# Reading a minibinder interface on a bacterial four-helix bundle

A tryptophan stands out on the surface of this target, a bacterial four-helix bundle protein. Its broad ring belongs to a hydrophobic patch bordered by charged side chains. The structures here are computed, and every effect on binding is likewise a prediction rather than a measurement.

Target sequence: MAIRSIHDLEVYRLAYSLAMKIFKCTTRFPKDEIYSLTDQIRRSSRSVAINIREGYAKRRYENVFIRHLNDAFGSAEETRGWLSFALDCGYLDKDFCAHLDQEYDQLNAKFYRLMNNWKSIDA

Starting binder, 65 residues: MTLKEKIELTKQRQIAGELTVENVIETIEELFKEVKADPNATPDDIWKLFQLLEFALNYDAENPQ

Folding the sequences together gives this model.
């Protein structure tokens, strides 16, 4: 039996990498945001990767995996929402924020294609 | 052929330009039916098919033709 690891799934690696980018860029956010925007965006960005990992752990329950991918999609969209607030508050450079937003858009495009095609196969 | 061998062949044919991503998805559908019908199949067999789907979609996106 071949060794299996969540690290073999590209969407997990991408989600994890993006969460680390969010962690790094939020270290400069105003202290007043520690328990608000900083906490929220760190939580949502990490939740993208964690939902994929939970779906993997529960993969023997076919519909559970897709539900976790959908939750990961939702957490990524939430993170994009927090990025918009961070930009409008002046906490992030416009071009840097646009780059992160594009990476989340590409990640969600992957989630969408995976979910739609897997639902068809699983039917 | 084993499931592992079928998966590897499918990847190789896609890389060689012999299969479109749509052909690979159709292949995954058939393999999924085989796995569901096989009393010896495991959850890892389902996982292998999901990994094949991820590979096929990523390859298609990175090699548009």
């Amino acid at each position: 039996m071949a060794i299996r690891s969540i690290h073999d799934l590209e969407v997990y690696r991408l989600a994890y990498s993006l969460a680390m980018k969010i962690f790094k860029c939020t270290t400069r956010f105003p202290k007043d945001e520690i328990y608000s925007l900083t906490d929220q965006i760190r939580r949502s960005s990490r939740s993208v990767a964690i939902n994929i990992r939970e779906g993997y752990a529960k993969r023997r329950y076919e519909n559970v995996f897709i539900r976790h991918l959908n939750d990961a999609f939702g957490s990524a969209e939430e993170t994009r929402g927090w990025l918009s607030f961070a930009l409008d508050c002046g906490y992030l450079d416009k071009d840097f924020c646009a780059h992160l937003d594009q990476e989340y858009d590409q990640l969600n495009a992957k989630f969408y294609r995976l979910m739609n095609n897997w639902k068809s196969i699983d039917a | 052929m084993t499931l592992k061998e079928k998966i590897e062949l499918t990847k190789q044919r896609q890389i060689a330009g012999e299969l479109t991503v749509e052909n690979v998805i159709e292949t995954i559908e058939e393999l999924f039916k085989e796995v569901k019908a096989d009393p010896n199949a495991t959850p890892d067999d389902i996982w292998k098919l999901f990994q094949l789907l991820e590979f096929a979609l990523n390859y298609d996106a990175e090699n548009p033709q």

The binder lays helix 3 across target Trp118, Leu114, Phe65 and Leu9, while helix 2 rests near target Ile121. Each round mutates the working design, meaning the best so far, and is judged against it.

## The middle of helix 3

Round 1. What does p.Glu54Val do to the starting binder?

Prediction: Binding is far weaker. Binder Glu54 packs against target Leu9, Glu10 and Leu114 and hydrogen-bonds to the backbone of Glu10 and Val11. Valine cannot make those bonds, a likely cause, although the variant has no reliable pose to inspect.

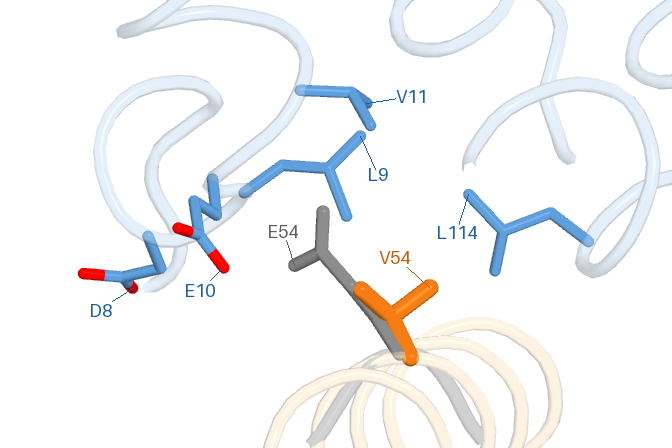
Here p.Glu54Val is overlaid on the earlier pose, with the old side chain gray, the new one orange and target residues including Glu10 and Val11 blue. Dashes in these pictures mark polar contacts in a single prediction; the discussion ignores those that don't recur across predictions.

Round 2. How does p.Phe50Tyr compare?

Prediction: It scores far below the working design. Binder Phe50 sits among target Leu9, Phe65, Leu69, Leu114 and Trp118. The variant cannot be placed with confidence, but burying a hydroxyl in such an oily pocket is plausibly costly.

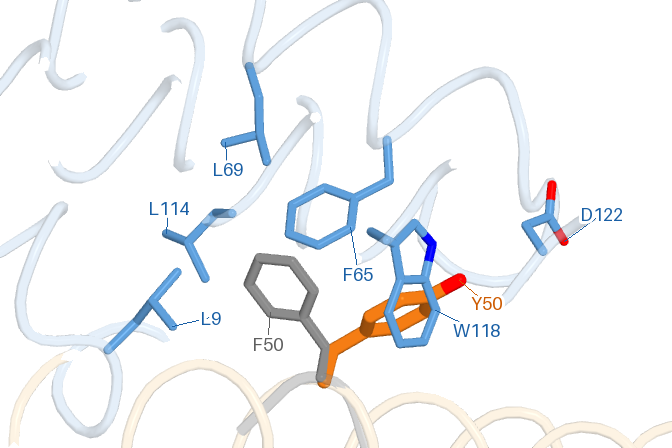
Overlaid on the earlier pose, p.Phe50Tyr appears with target Phe65, Leu69 and Trp118.

## Helix 2 and the flanks of the patch

Round 3. What follows from p.Ile25Tyr in helix 2?

Prediction: Binding is much weaker. Binder Ile25 only grazes target Asn117, and the tyrosine variant yields no dependable pose. So faint a contact does not explain the loss.

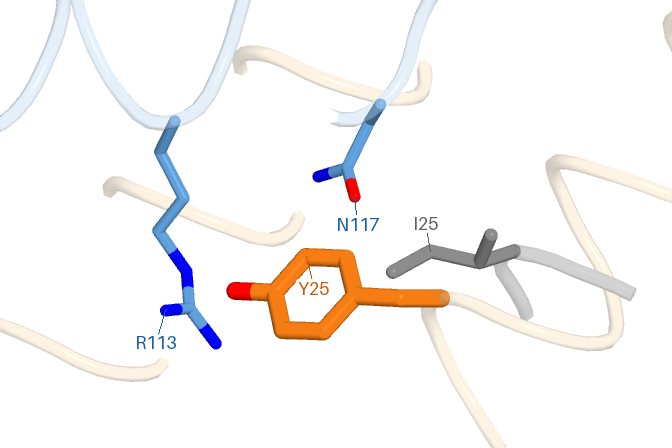
The mutation p.Ile25Tyr is shown with target Arg113 and Asn117.

Round 4. Where does p.Gln51Met, in helix 3, rank?

Prediction: It scores far above the starting binder and becomes the working design. Binder Gln51 brushes target Asp8, and methionine lightly touches Ser5, Asp8 and Leu9. Elsewhere, binder Lys36 gains a salt bridge with target Glu62, and binder Glu54 lies close to the like-charged target Glu10. These changes do not readily explain so large a gain, though removing the glutamine amide beside a hydrophobic patch may help.

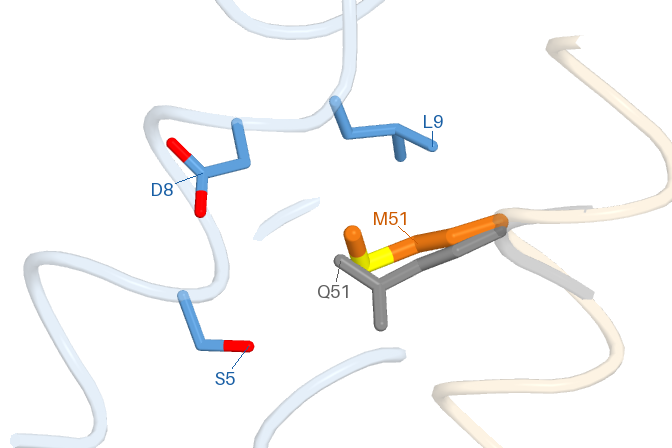
Target Ser5, Asp8 and Leu9 accompany p.Gln51Met.

Round 5. What is the effect of p.Phe32Lys in helix 2?

Prediction: Binding is stronger, and the mutation is carried forward. Binder Phe32 rests against target Glu62, Trp118, Ile121 and Asp122. Lysine still meets Trp118 and Ile121, while forming a salt bridge with target Glu62 and a hydrogen bond to the target Lys119 backbone. Binder Lys36 also pairs with target Asp122. This acidic rim probably prefers a polar partner to a phenyl ring.

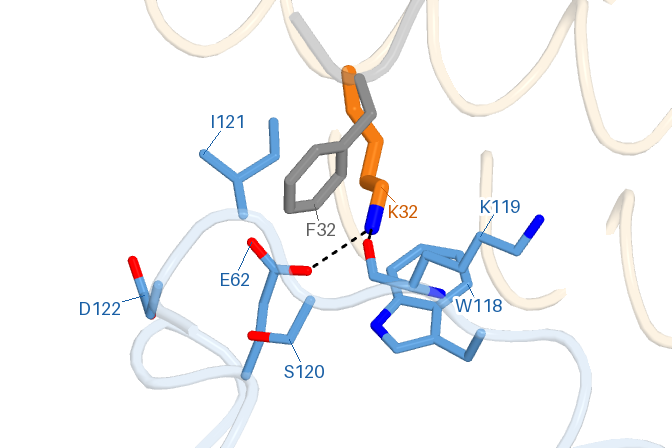
The view shows p.Phe32Lys with target Glu62, Trp118, Lys119 and Asp122.

Round 6. How does p.Glu29Ala/p.Trp47Met, spanning helices 2 and 3, fare?

Prediction: The pair scores above the working design, and both mutations are kept. Binder residue 29 trades contact with target Lys119 for Ile121. Binder Met47 retains the tryptophan's packing against target Tyr56, Arg59 and Phe65 but gives up Ile6, Leu9 and a hydrogen bond to Ser5. Binder Met51 now settles against Leu9. The nonpolar surfaces may fit together better, but neither mutation can be credited alone.

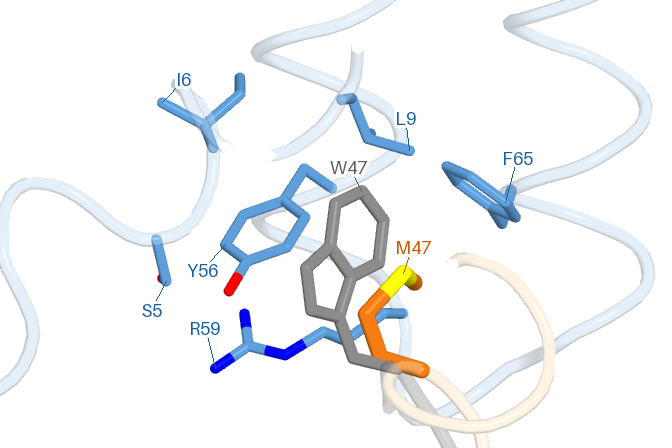
The p.Trp47Met mutation appears with target Leu9, Tyr56, Arg59 and Phe65.

## Along the face of helix 3

Round 7. What happens with p.Leu57Tyr?

Prediction: Binding is far weaker. Binder Leu57 lies against target Arg113, Leu114 and Asn117, and its backbone hydrogen-bonds to Arg113. Tyrosine gains a hydrogen bond to Asn117 but loses the backbone bond and the Leu114 contact, while binder Asp60 parts from Arg113. The ring may be unable to tuck against the patch as leucine does.

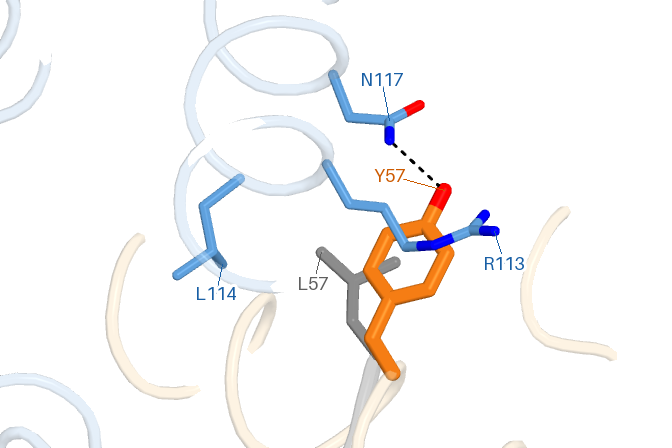
Target Arg113, Leu114 and Asn117 are drawn around p.Leu57Tyr.

Round 8. How does p.Glu54Asp score?

Prediction: It falls below the working design. Aspartate keeps the glutamate's contacts with target Leu9 and Leu114 and its bond to the Glu10 backbone. It loses the Val11 backbone bond and the packing against Glu10. Since the charge is unchanged, reach appears to matter.

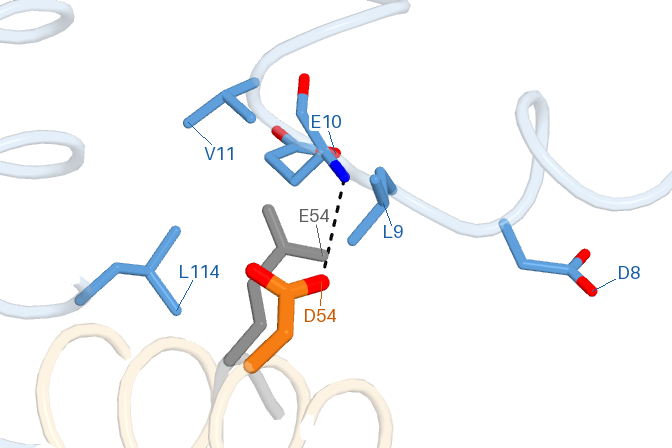
This close-up shows p.Glu54Asp with target Leu9, Glu10 and Val11.

Round 9. What does p.Met47Ile/p.Phe50Trp do?

Prediction: Binding is much weaker. Like methionine, binder Ile47 meets target Tyr56, Arg59 and Phe65. Binder Trp50 stays in the pocket but exchanges target Leu9 for Ile66, and binder Ile25 leaves target Ile121. The larger ring may shift the binder, though the two effects are not separated.

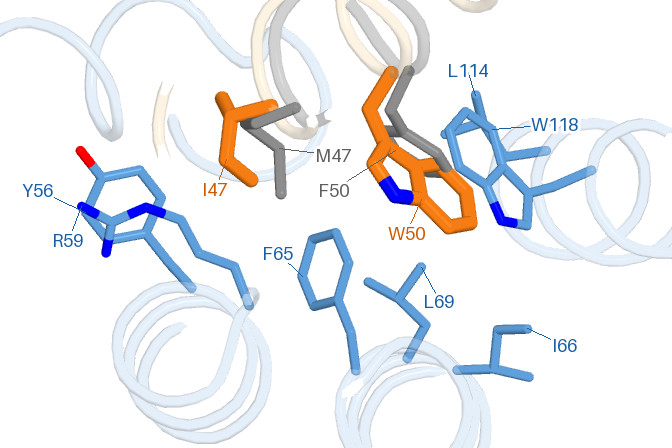
The pair p.Met47Ile/p.Phe50Trp appears with target Tyr56, Phe65, Ile66 and Trp118.

Round 10. Where does p.Phe50Gly land?

Prediction: It scores far below the working design. Where phenylalanine fills the pocket, glycine only skims target Leu114 and Trp118, and binder Glu54 also loses its packing against Leu114. An empty pocket is the likely cost, and glycine may loosen the helix too.

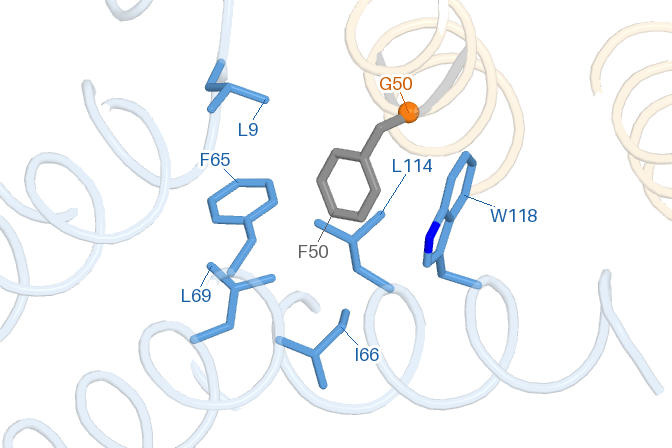
Target Leu9, Phe65, Leu114 and Trp118 frame p.Phe50Gly.

Round 11. What comes of p.Leu49Ile/p.Ala61Trp?

Prediction: Binding is far weaker. Binder residue 49 contacts target Trp118 either way. Binder Ala61 grazes target Arg113, whereas tryptophan finds no lasting partner. Binder Ile25 loses target Ile121, and binder Asp60 loses its salt bridge. A β-branched residue or added bulk could disturb the helix, but the contacts do not identify the cause.

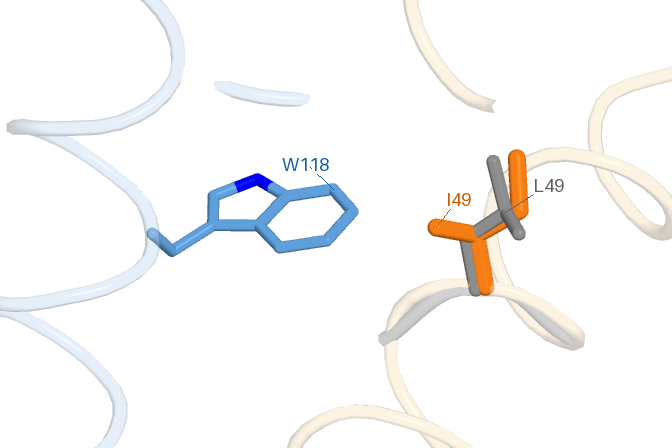
The p.Leu49Ile mutation is shown beside target Trp118.

## The charged rim

Round 12. How does p.Asp60Ala, late in helix 3, compare?

Prediction: Binding is essentially unchanged, and the working design keeps Asp60. Alanine makes no steady target contact, so the salt bridge to target Arg113 disappears, as does the bond from the binder Leu57 backbone to that arginine. Both seem to add little, perhaps because water competes for these groups.

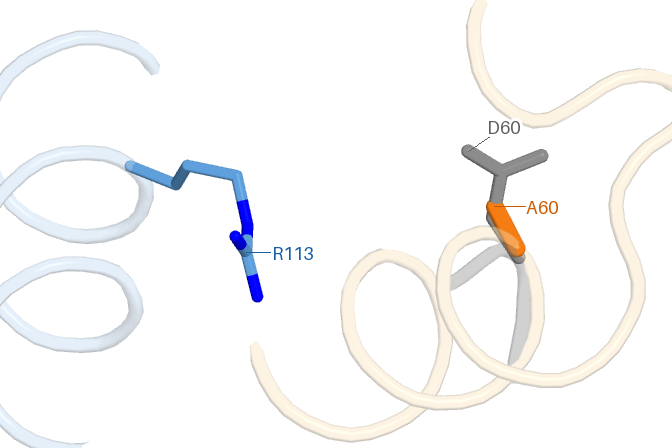
Target Arg113 is drawn with p.Asp60Ala.

Round 13. And p.Asp60Asn?

Prediction: It scores about level with the working design and is not adopted. Asparagine has no lasting target contact, and the same links to target Arg113 vanish. Their loss is therefore unlikely to explain rounds 7 or 11 by itself.

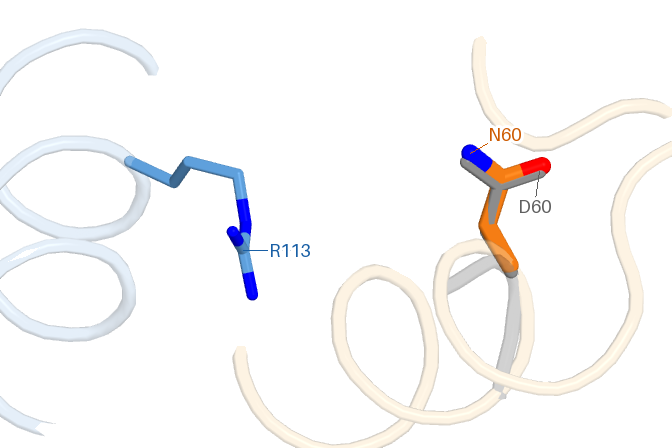
The view shows p.Asp60Asn and target Arg113.

Round 14. What results from p.Pro43Asp/p.Met47Ile, early in helix 3?

Prediction: Binding is weaker. Binder Asp43 keeps proline's packing against target Arg59 and Arg60, adding a backbone hydrogen bond to the former and a salt bridge to the latter. Binder Ile47 keeps methionine's partners, and binder Ile46 gains both arginines. On helix 2, however, Ile25 and Ile28 lose target Ile121, and Lys32 swaps its bridge to target Asp122 for a bond to the Trp118 backbone. Gains at one edge may pull the other away, though neither mutation is tested alone.

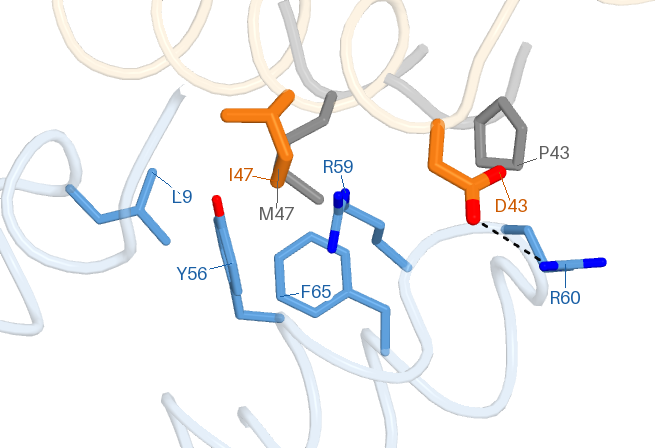
The pair p.Pro43Asp/p.Met47Ile appears with target Tyr56, Arg59, Arg60 and Phe65.

Round 15. How does p.Lys32His, in helix 2, fare?

Prediction: Binding stays about the same, and lysine remains. Histidine replaces the salt bridges to target Glu62 and Asp122 with a hydrogen bond to that glutamate, and packs against both acids, Trp118 and Ile121. Binder Met47 gains target Leu9, and binder Leu53 gains Ile121. A polar partner for the rim seems sufficient, even without a salt bridge.

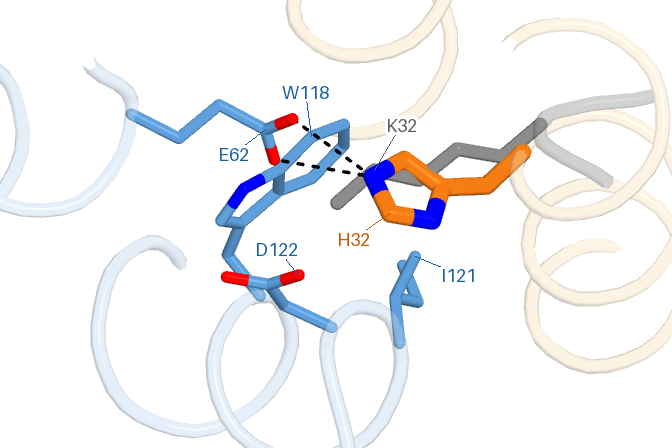
Target Glu62, Trp118, Ile121 and Asp122 surround p.Lys32His.

Round 16. What about p.Lys36Ser, one turn along?

Prediction: It scores on a par with the working design, which is retained. Binder Lys36 by now only brushes target Glu62 and Asp122, so little is presumably lost when serine makes no steady contact.

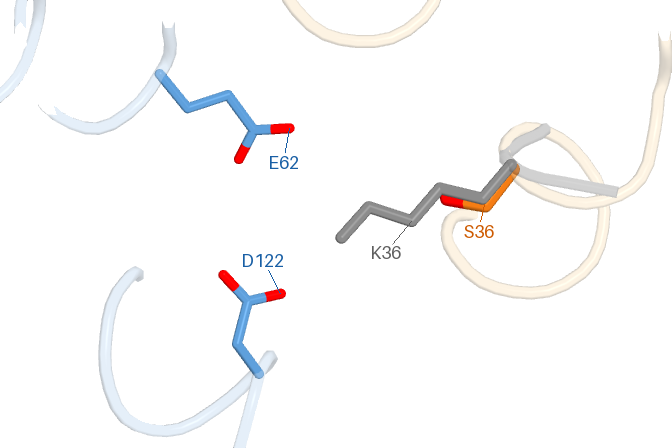
The mutation p.Lys36Ser is drawn with target Glu62 and Asp122.

Round 17. Where does p.Met51Thr, in helix 3, rank?

Prediction: Binding is much the same, and methionine stays. Binder Met51 packs against target Asp8 and Leu9, which threonine merely grazes. This suggests that round 4 owes more to removing glutamine than to methionine's own packing.

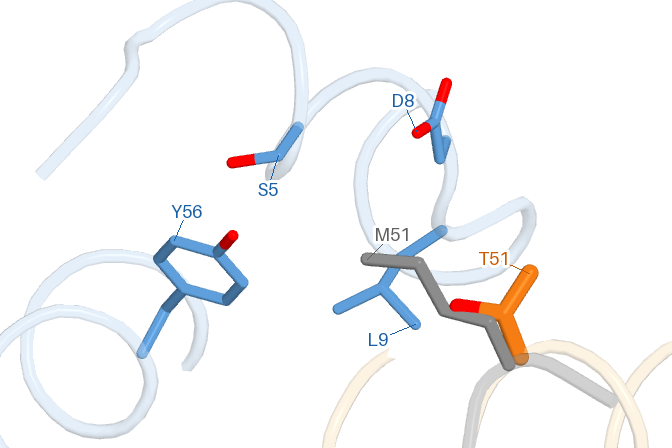
This close-up shows p.Met51Thr with target Ser5, Asp8, Leu9 and Tyr56.

## The whole interface

The best design carries p.Glu29Ala/p.Phe32Lys/p.Trp47Met/p.Gln51Met. Its predicted binding is far stronger than the starting binder's, and its interface is modelled with confidence.

Final sequence: MTLKEKIELTKQRQIAGELTVENVIETIAELKKEVKADPNATPDDIMKLFMLLEFALNYDAENPQ

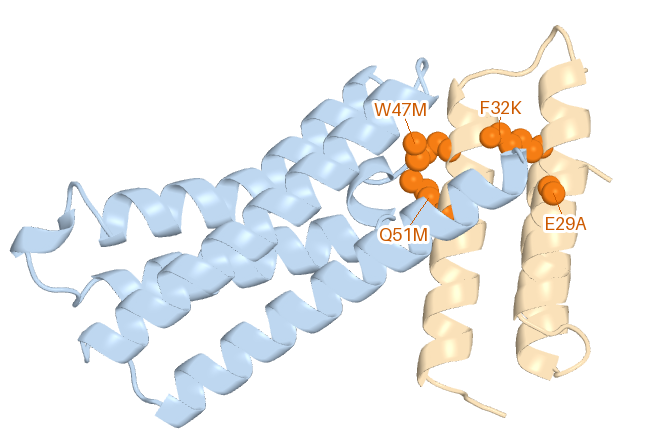
The final complex shows the target in pale blue and the binder in pale orange, with side chains that differ from the start as orange spheres.

The predictions favor a binder anchored by helix 3. Phe50 fills the hydrophobic pocket beside target Trp118, Glu54 reaches the backbone of target Glu10 and Val11, and Leu57 covers target Leu114. They disfavor enlarging, hydroxylating or removing the ring at binder position 50, shortening the side chain at 54, and placing tyrosine at 25 or 57. The pairs p.Leu49Ile/p.Ala61Trp and p.Pro43Asp/p.Met47Ile also score below the best design, and both lose helix 2 packing against target Ile121.

Around that core, the predictions favor lysine or histidine at binder position 32, facing the acidic rim, methionine or threonine at 51, and Ala29 together with Met47. Binder positions 36 and 60 tolerate the neutral replacements tried, so preserving the fit of the core appears to matter more than adding salt bridges at the edge.